Antibody substitutions at a helix-and-loop site on an acyl carrier protein

The target is an acyl carrier protein from Streptosporangiales, possibly one domain of a longer protein: MTISLNDMVEIWREVLMVDDVGPRSDFFDLGGHSLTATRIVQRVEQACGVRLPVSAVHDHPTPEALTALLGTPRFTGR
The binder is an antibody Fv, heavy chain then light chain, and its starting sequence is: VH: QVQLVESGGGVVQPGRSLRLSCAASGFTVSEYDMHWVRQAPGKGLEWVALIIRLFGKTYYADSVKGRFTISRDNSKNTVYLQVNTLRAEDTALYYCARGGDPDSYNADTTLAYWGQGTLVTVSS VL: QSVLTQPPSVSAAPGQMVTISCSGSSSNIGLKGVSWYQHLPGTAPKLLIYDNNKRPSGIPDRFSGSKSGTSVTLGITGLQTGDEADYYCGTRERGTRSLVFGGGTKLTVL

In silico complex, binder last:
């Protein structure tokens, strides 16, 4: 339904295959690339029904930043 | 008010099975990580199993892997622990516990609410 | 699996102060936030401290937590006979969603 910060961290851990992910862990520092960004946006859609462009991961490259993007009015149905 | 009520414990012979239930009220079980923790007589707390809110993925302590299954039924707001192939060392008081606030980074290190437990005794 | 080490018991008189230690490693206490639980006889365990030093609503400020490196400490001041209980530290370890608990510390109030 709604993705929490902890859910986003879990998605990142799974997709990037990195155990130590925090709210401000940088996607690129963790070894992220276009395939893993695609998998992140797929998991986000699967969890909450929101389709993000792959560029959203590049533009908001931390779990905290990407989760905050999903909380904006254009994604909450408001 | 958050409340967790465990049931389904009892006295059973080794090799038998039980299904433990954790009925929740005051919150929706699918919105939180949910845990089982046990305490054997005269021993400390031992974490047993987890079902996380995201996709209902499950995790188990090595001591119970392959024998125990955690699940949830969202229509009944209830978490289950299927305990199979019971051994004497599985004798314990089994607690249900709710994880921390999912909007907190530290949600995965905290058991915020606990039930009173249900006793499982494995005896010949 | 990693081990969190606590003293098996501590004791003090009413009104006094005690501390309970919990020692771990860089892969658990050194990496993650620690919670403390009170287990009074015949009741459910109760969260006292989370994230090393934060108190949930309803926990009096005579309960405190601190962390130094791979160790944490629960402090209890103004001891009351009702504080007689088992106390556990707990956290998550690196690379798993498993939780780990210390062995527990029995507090006796004499």

Numbering runs sequentially along each chain. The site combines target helix residues, including Asp7, Glu10, Arg13, Gln46 and Ala47, with loop residues from Met1 to Ser4 and Asp19 to Pro23. It is rich in acid, with a few arginines and some small greasy patches. In the starting model, heavy-chain CDR-H2 and CDR-H3 make most of the contacts, and the light chain adds charged residues at the edge.

Every structure and every binding change here is computed by a model that scores predicted interfaces; nothing is measured, and whether any design really binds is unknown. Each mutant is built on the best design so far, at first the starting one, and replaces it only if predicted to bind better.

Q: Before I order isoleucine in place of heavy-chain Pro102 (CDR-H3) with asparagine in place of light-chain Arg97 (CDR-L3), tell me: does the pair hurt binding to the target?
A: Yes, predicted binding suffers badly, and the starting design stands. Pro102 makes backbone hydrogen bonds to target Ser4 and Asn6, while Arg97 forms a salt bridge with target Glu10. The mutant has no reliable modelled placement. Asparagine carries no charge to pair with Glu10, which may contribute, but the two substitutions cannot be separated.

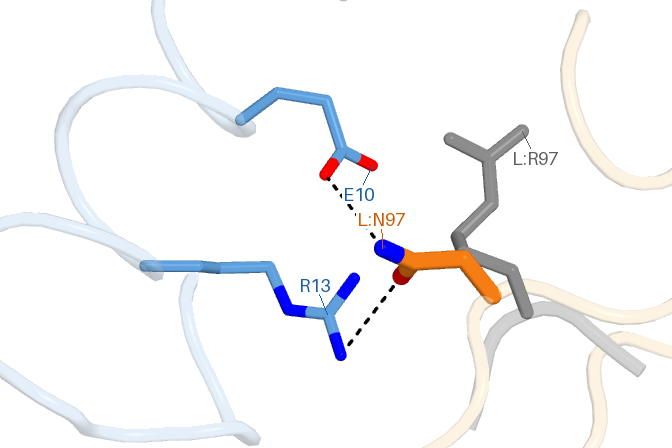
Asparagine in place of light-chain Arg97, with target Glu10 and Arg13; the old side chain is gray, the new one orange and the target blue. Only one of the repeated predictions is pictured each time, with dashes for its possible hydrogen bonds; a bond that most other predictions lack is treated as absent in the text.

Q: Give me a call on three substitutions in the heavy chain, proline in place of Leu54 and asparagine in place of Tyr59 (both CDR-H2), and aspartate in place of Tyr105 (CDR-H3): keep, cut, or indifferent?
A: Cut; predicted binding worsens greatly. Leu54 lies against target Asp7, Glu10 and Ile11, Tyr59 hydrogen-bonds to Glu10, and Tyr105 covers Gly22 and Pro23. The model cannot place the mutant with confidence. One likely factor is the loss of greasy and aromatic surface, though no single substitution can be blamed.

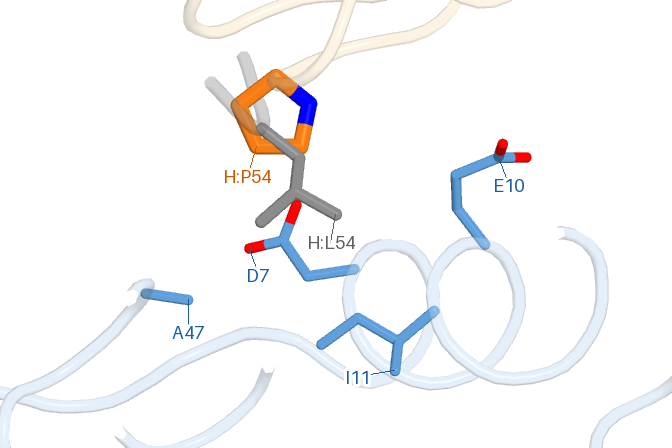
Proline in place of heavy-chain Leu54, with target Asp7, Glu10, Ile11 and Ala47.

Q: Does the mutant with lysine in place of light-chain Arg97 bind the target less or more avidly than the best design so far?
A: More avidly, by prediction, so Lys97 carries forward. Lysine keeps the positive charge, the salt bridge with target Glu10 and the uneasy closeness to target Arg13. Elsewhere, light-chain Arg92 gains a salt bridge with target Asp19, while heavy-chain Ile52 loses its contact with Glu10. The new Arg92 pairing may account for the gain.

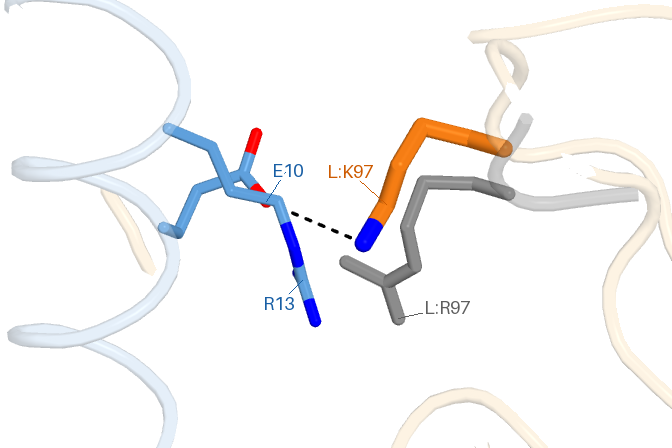
Lysine in place of light-chain Arg97, with target Glu10 and Arg13.

Q: Next come leucine in place of heavy-chain Phe55 (CDR-H2), glutamate in place of heavy-chain Tyr105, and lysine in place of light-chain Arg92 (CDR-L3). Do they hurt binding?
A: Yes, binding is predicted to be worse, and none is kept. Leu55 still touches target Gln46 but loses Ala47. Glu105 gains a salt bridge with target Arg24 but gives up Leu5 and Gly22, holding only Pro23. Lys92 loses the salt bridge with Asp19. Together the losses probably outweigh the one new charge pair; which matters most is unresolved.

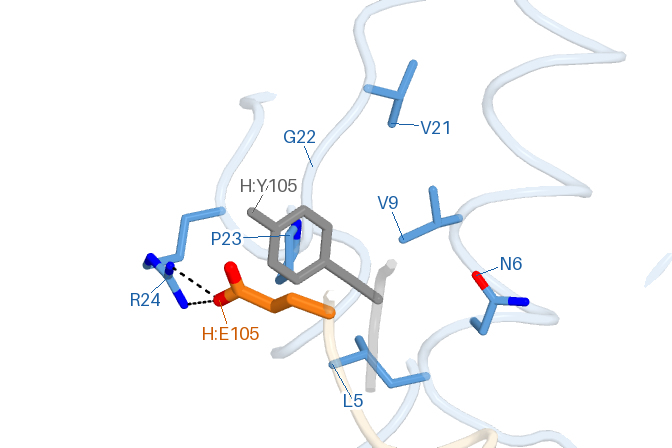
Glutamate in place of heavy-chain Tyr105, with target Leu5, Asn6, Val9, Val21, Gly22, Pro23 and Arg24.

Q: What is your call on glycine in place of heavy-chain Ala107 (CDR-H3): keep, cut, or indifferent?
A: Cut; predicted binding worsens. Ala107 sits snugly against target Asn6, and glycine leaves only a marginal contact there. The missing methyl group is the likely reason, since this is the only substitution made.

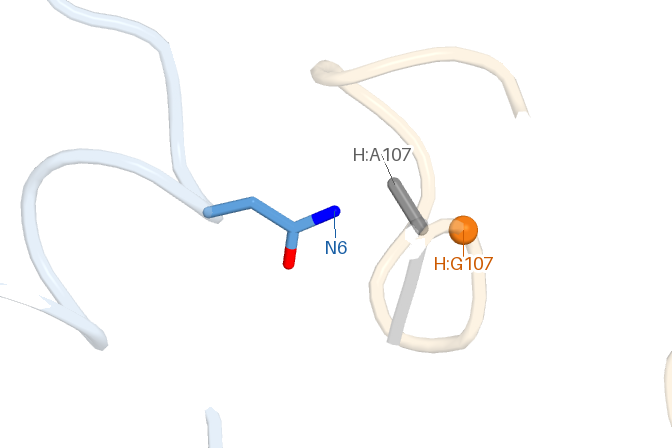
Glycine in place of heavy-chain Ala107, with target Asn6.

Q: Take glutamine in place of heavy-chain Phe55 together with histidine in place of heavy-chain Pro102. Is this mutant a less or more avid binder than the best design so far?
A: Far less avid, the model predicts. Phe55 rests on target Gln46 and Ala47, and Pro102 supplies the backbone hydrogen bonds to Ser4 and Asn6. No trustworthy placement emerges for the mutant. Polar glutamine is a poorer match for Ala47 than a greasy side chain, which may play a part, but the histidine could matter as much.

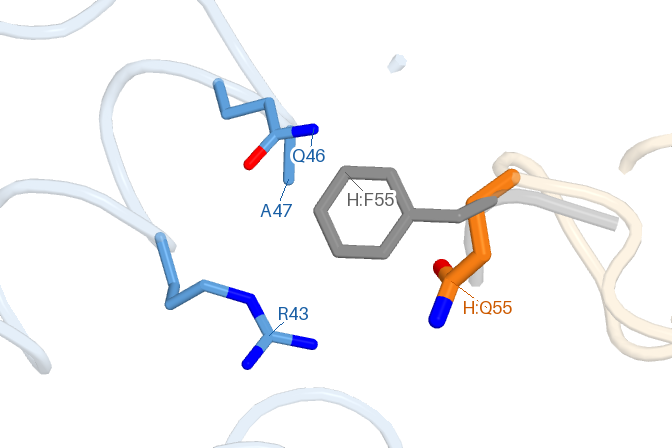
Glutamine in place of heavy-chain Phe55, laid onto the earlier design's pose, with target Arg43, Gln46 and Ala47.

Q: Before I order glycine in place of heavy-chain Leu54, does it hurt binding?
A: Yes, and the predicted loss is large. Leu54 packs against target Asp7, Glu10 and Ile11. Glycine has no side chain to fill that space, which probably explains why the model loses its hold on the complex. Here the substitution stands alone, so the effect belongs to position 54.

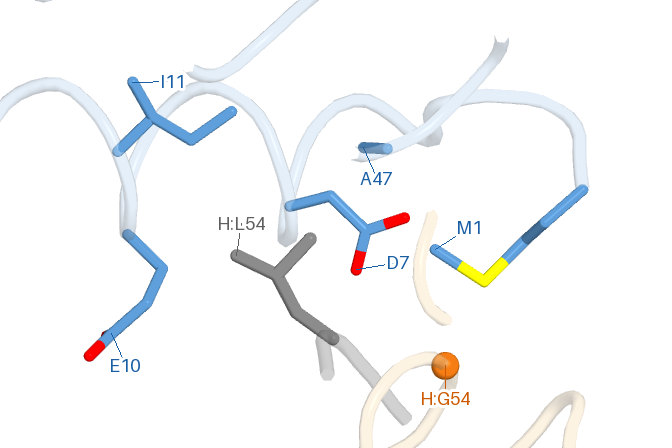
Glycine in place of heavy-chain Leu54, laid onto the earlier design's pose, with target Met1, Asp7, Glu10, Ile11 and Ala47.

Q: Lysine in place of heavy-chain Ile52 (CDR-H2) and arginine in place of heavy-chain Thr109 (CDR-H3): keep, cut, or indifferent?
A: Keep both; predicted binding improves. Ile52 has no steady target contact in the best design so far, whereas Lys52 packs on target Glu10 and forms a salt bridge with it. Arg109 merely comes near target Arg13, a like charge. Light-chain Lys32 also gains a salt bridge with Asp20, and the backbone of heavy-chain Tyr105 a hydrogen bond to Asn6. The added charge pairing likely helps, though the pair is untested separately.

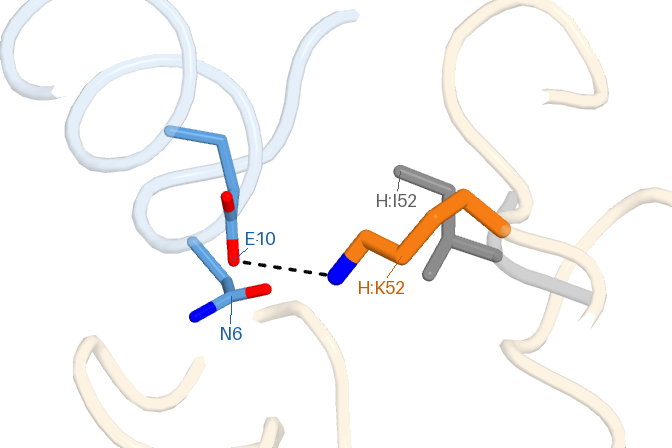
Lysine in place of heavy-chain Ile52, with target Asn6 and Glu10.

Q: With asparagine in place of heavy-chain Asp33 (CDR-H1), does the mutant bind less or more avidly?
A: Less avidly, by prediction. Position 33 makes only fleeting contact with target Asn6 before, and with Asn6 and Glu10 after. The visible losses lie elsewhere: heavy-chain Lys57 drops its salt bridge with Glu14, and light-chain Lys97 drops its own with Glu10. Those may weaken the fit, but the contacts do not show why this substitution causes them.

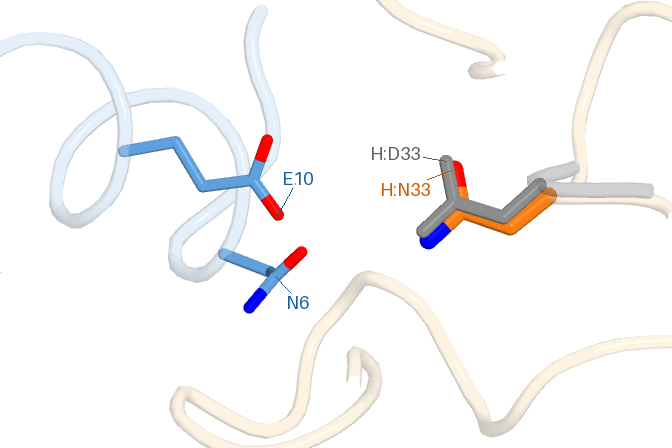
Asparagine in place of heavy-chain Asp33, with target Asn6 and Glu10.

Q: Does valine in place of heavy-chain Lys52 hurt binding to the target?
A: Yes, predicted binding drops sharply. Lys52 pairs with target Glu10; Val52 makes no steady contact, and an added touch between heavy-chain Leu54 and Ala47 does not compensate. Valine has no charge to offer Glu10, the probable reason. As a lone substitution, this points to Lys52 itself as important in the current design.

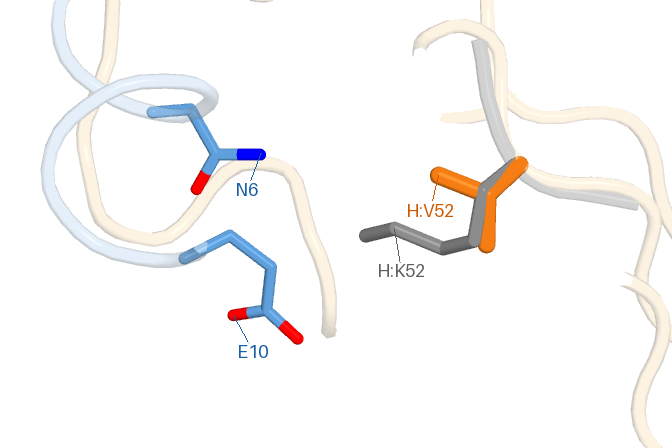
Valine in place of heavy-chain Lys52, with target Asn6 and Glu10.

Q: Judge this trio: leucine in place of heavy-chain Phe55, tyrosine in place of heavy-chain Ser104 (CDR-H3), and lysine in place of light-chain Glu93 (CDR-L3). Keep, cut, or indifferent?
A: Keep all three; predicted binding improves. Leu55 holds target Gln46 and Ala47 but releases Arg43. Tyr104 touches Asn6 as lightly as Ser104 does, and position 93 has no steady contact either way. Elsewhere, heavy-chain Asn106 gains a hydrogen bond to Arg13 and Leu54 reaches Ala47, while Lys57 loses its salt bridge with Glu14. The new contacts may explain the gain, but not which substitution earns it.

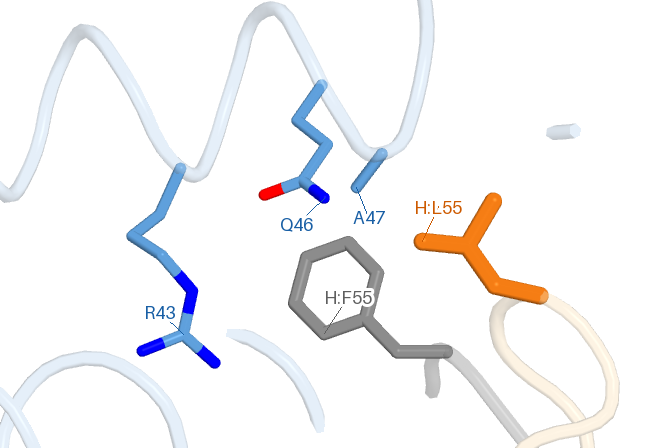
Leucine in place of heavy-chain Phe55, with target Arg43, Gln46 and Ala47.

Q: Is the mutant with methionine in place of both heavy-chain Leu55 and heavy-chain Tyr105 less or more avid than the best design so far?
A: Much less avid, in the model's estimate. Met55 keeps Gln46 and Ala47. Met105 keeps Pro23 and reaches Val9, but loses Leu5, Gly22 and the backbone hydrogen bond to Asn6. The hydrogen bond from Asn106 to Arg13 also disappears. Losing the aromatic ring at 105 is the likelier culprit, though the pairing leaves doubt.

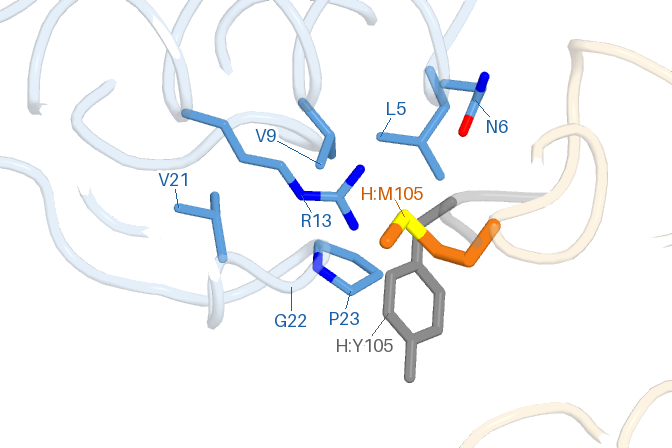
Methionine in place of heavy-chain Tyr105, with target Leu5, Asn6, Val9, Arg13, Val21, Gly22 and Pro23.

Q: Before glycine in place of heavy-chain Pro102 and tryptophan in place of light-chain Gly95 (CDR-L3) go on the order sheet: do they hurt binding?
A: Yes, severely, according to the prediction. Pro102 makes its two backbone hydrogen bonds to Ser4 and Asn6, and the backbone of Gly95 makes one to target Asp19. The mutant's placement is too uncertain to read. Tryptophan's bulk may crowd a spot where glycine has no side chain, but the change at 102 is an equally open suspect.

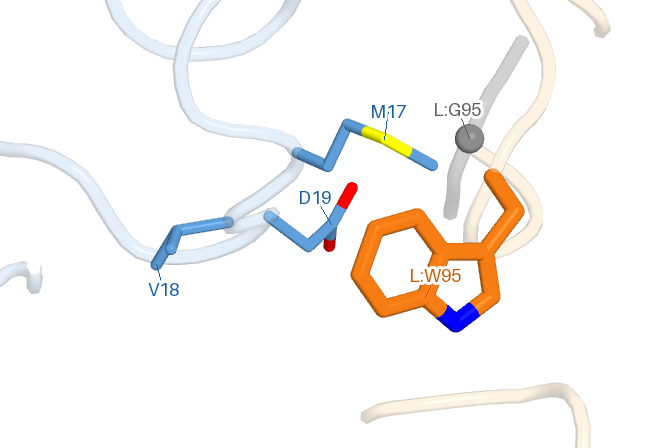
Tryptophan in place of light-chain Gly95, with target Met17, Val18 and Asp19.

Q: Lysine in place of heavy-chain Leu55 and proline in place of heavy-chain Tyr104: keep, cut, or indifferent?
A: Cut; predicted binding worsens greatly. Leu55 packs on Gln46 and Ala47, while Tyr104 only grazes Asn6. The model finds no dependable arrangement for the mutant. A charged lysine suits the greasy surface of Ala47 less well than leucine does, a plausible cause, but proline's effect on the loop cannot be excluded.

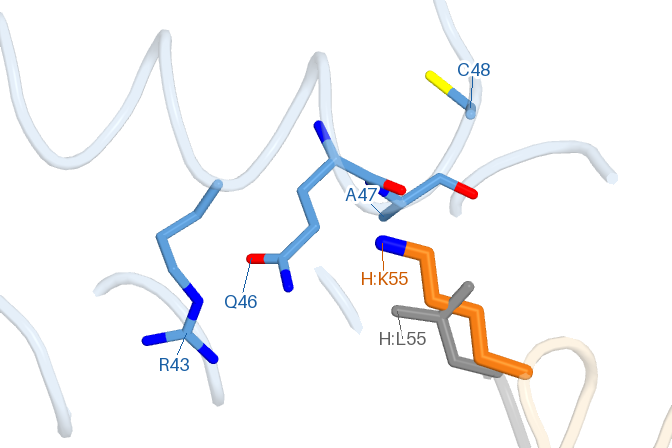
Lysine in place of heavy-chain Leu55, laid onto the earlier design's pose, with target Arg43, Gln46, Ala47 and Cys48.

Q: Does asparagine in place of heavy-chain Arg53 (CDR-H2) make the mutant bind less or more avidly?
A: Far less avidly, by prediction. Arg53 packs on target Asp7, forms a salt bridge with it, and hydrogen-bonds to Ser4. Asparagine is shorter and uncharged, so it cannot replace that salt bridge, which likely explains the loss. With nothing else changed, the result points squarely at Arg53.

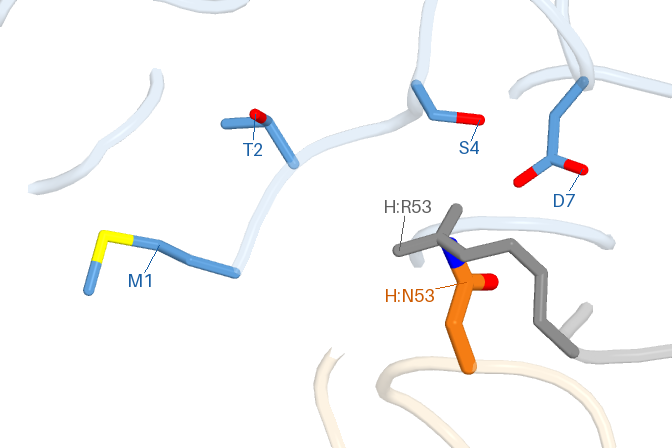
Asparagine in place of heavy-chain Arg53, with target Met1, Thr2, Ser4 and Asp7.

Q: Do lysine in place of heavy-chain Asp33, tyrosine in place of light-chain Arg92, and histidine in place of light-chain Gly95 hurt binding when made together?
A: Yes, the predicted damage is large. Asp33 sits near Glu10, a like charge, so lysine there might look attractive. But Arg92 has a salt bridge with Asp19 that uncharged tyrosine cannot make, and the backbone of Gly95 bonds to the same aspartate. Weakened hold on Asp19 is a reasonable suspicion; with no reliable placement, the three cannot be untangled.

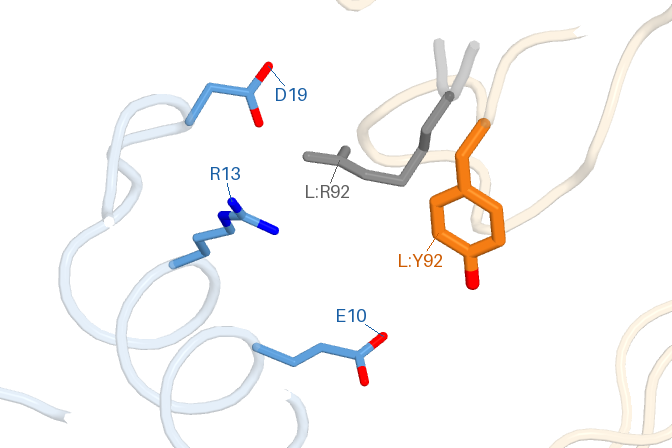
Tyrosine in place of light-chain Arg92, with target Glu10, Arg13 and Asp19.

Q: What about aspartate in place of heavy-chain Tyr105 with proline in place of heavy-chain Ala107: keep, cut, or indifferent?
A: Cut; predicted binding falls heavily, and the best design so far stays. Tyr105 packs on Leu5, Gly22 and Pro23 and has a backbone hydrogen bond to Asn6, which Ala107 also packs against. The mutant cannot be placed with confidence. Small, charged aspartate is a poor substitute for tyrosine's aromatic surface, a likely factor, but proline may contribute too.

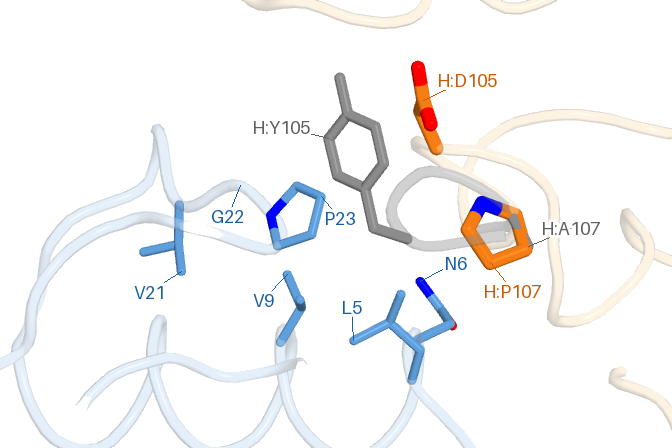
Aspartate in place of heavy-chain Tyr105 and proline in place of heavy-chain Ala107, laid onto the earlier design's pose, with target Leu5, Asn6, Val9, Val21, Gly22 and Pro23.

The best design overall carries Lys52, Leu55, Tyr104 and Arg109 in the heavy chain and Lys93 and Lys97 in the light chain, and is predicted to bind far better than the starting design: VH: QVQLVESGGGVVQPGRSLRLSCAASGFTVSEYDMHWVRQAPGKGLEWVALIKRLLGKTYYADSVKGRFTISRDNSKNTVYLQVNTLRAEDTALYYCARGGDPDYYNADRTLAYWGQGTLVTVSS VL: QSVLTQPPSVSAAPGQMVTISCSGSSSNIGLKGVSWYQHLPGTAPKLLIYDNNKRPSGIPDRFSGSKSGTSVTLGITGLQTGDEADYYCGTRKRGTKSLVFGGGTKLTVL

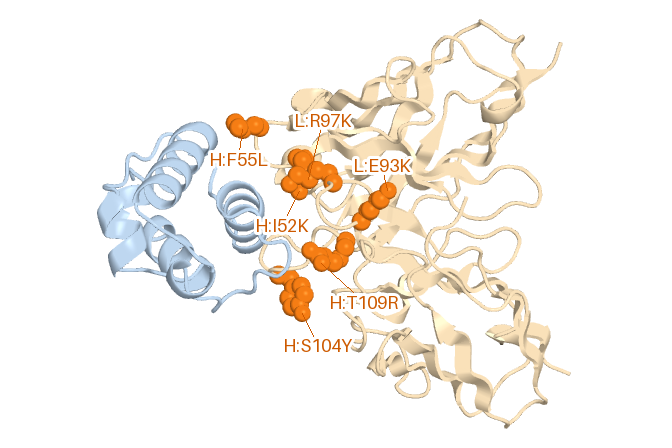
The whole final complex, with the target pale blue, the binder pale orange, and the side chains that differ from the start shown as orange spheres.

What does this target want from a binder? The predictions favor positive charge facing its acids. In the heavy chain, Arg53 answers Asp7 and Lys52 answers Glu10; losing either alone is costly. In the light chain, lysine at 97 is favored over arginine for Glu10, and Arg92 appears to suit Asp19, although its replacements are tested only in company.

They also favor a well-filled greasy surface. Leu54 is needed, as glycine alone shows. Position 55 accepts phenylalanine or leucine, while glutamine, lysine and methionine appear only in failing combinations. Tyr105 looks best left aromatic: aspartate, glutamate and methionine all accompany losses, never alone. Ala107 should stay small, but not as small as glycine.

Pro102 and light-chain Gly95 are best left alone, with the caution that every change there is paired with another. Asp33 is also worth keeping, even though its contacts do not explain why. Above all, the predictions advise against removing charge opposite Asp7 or Glu10, or trimming the side chain at Leu54.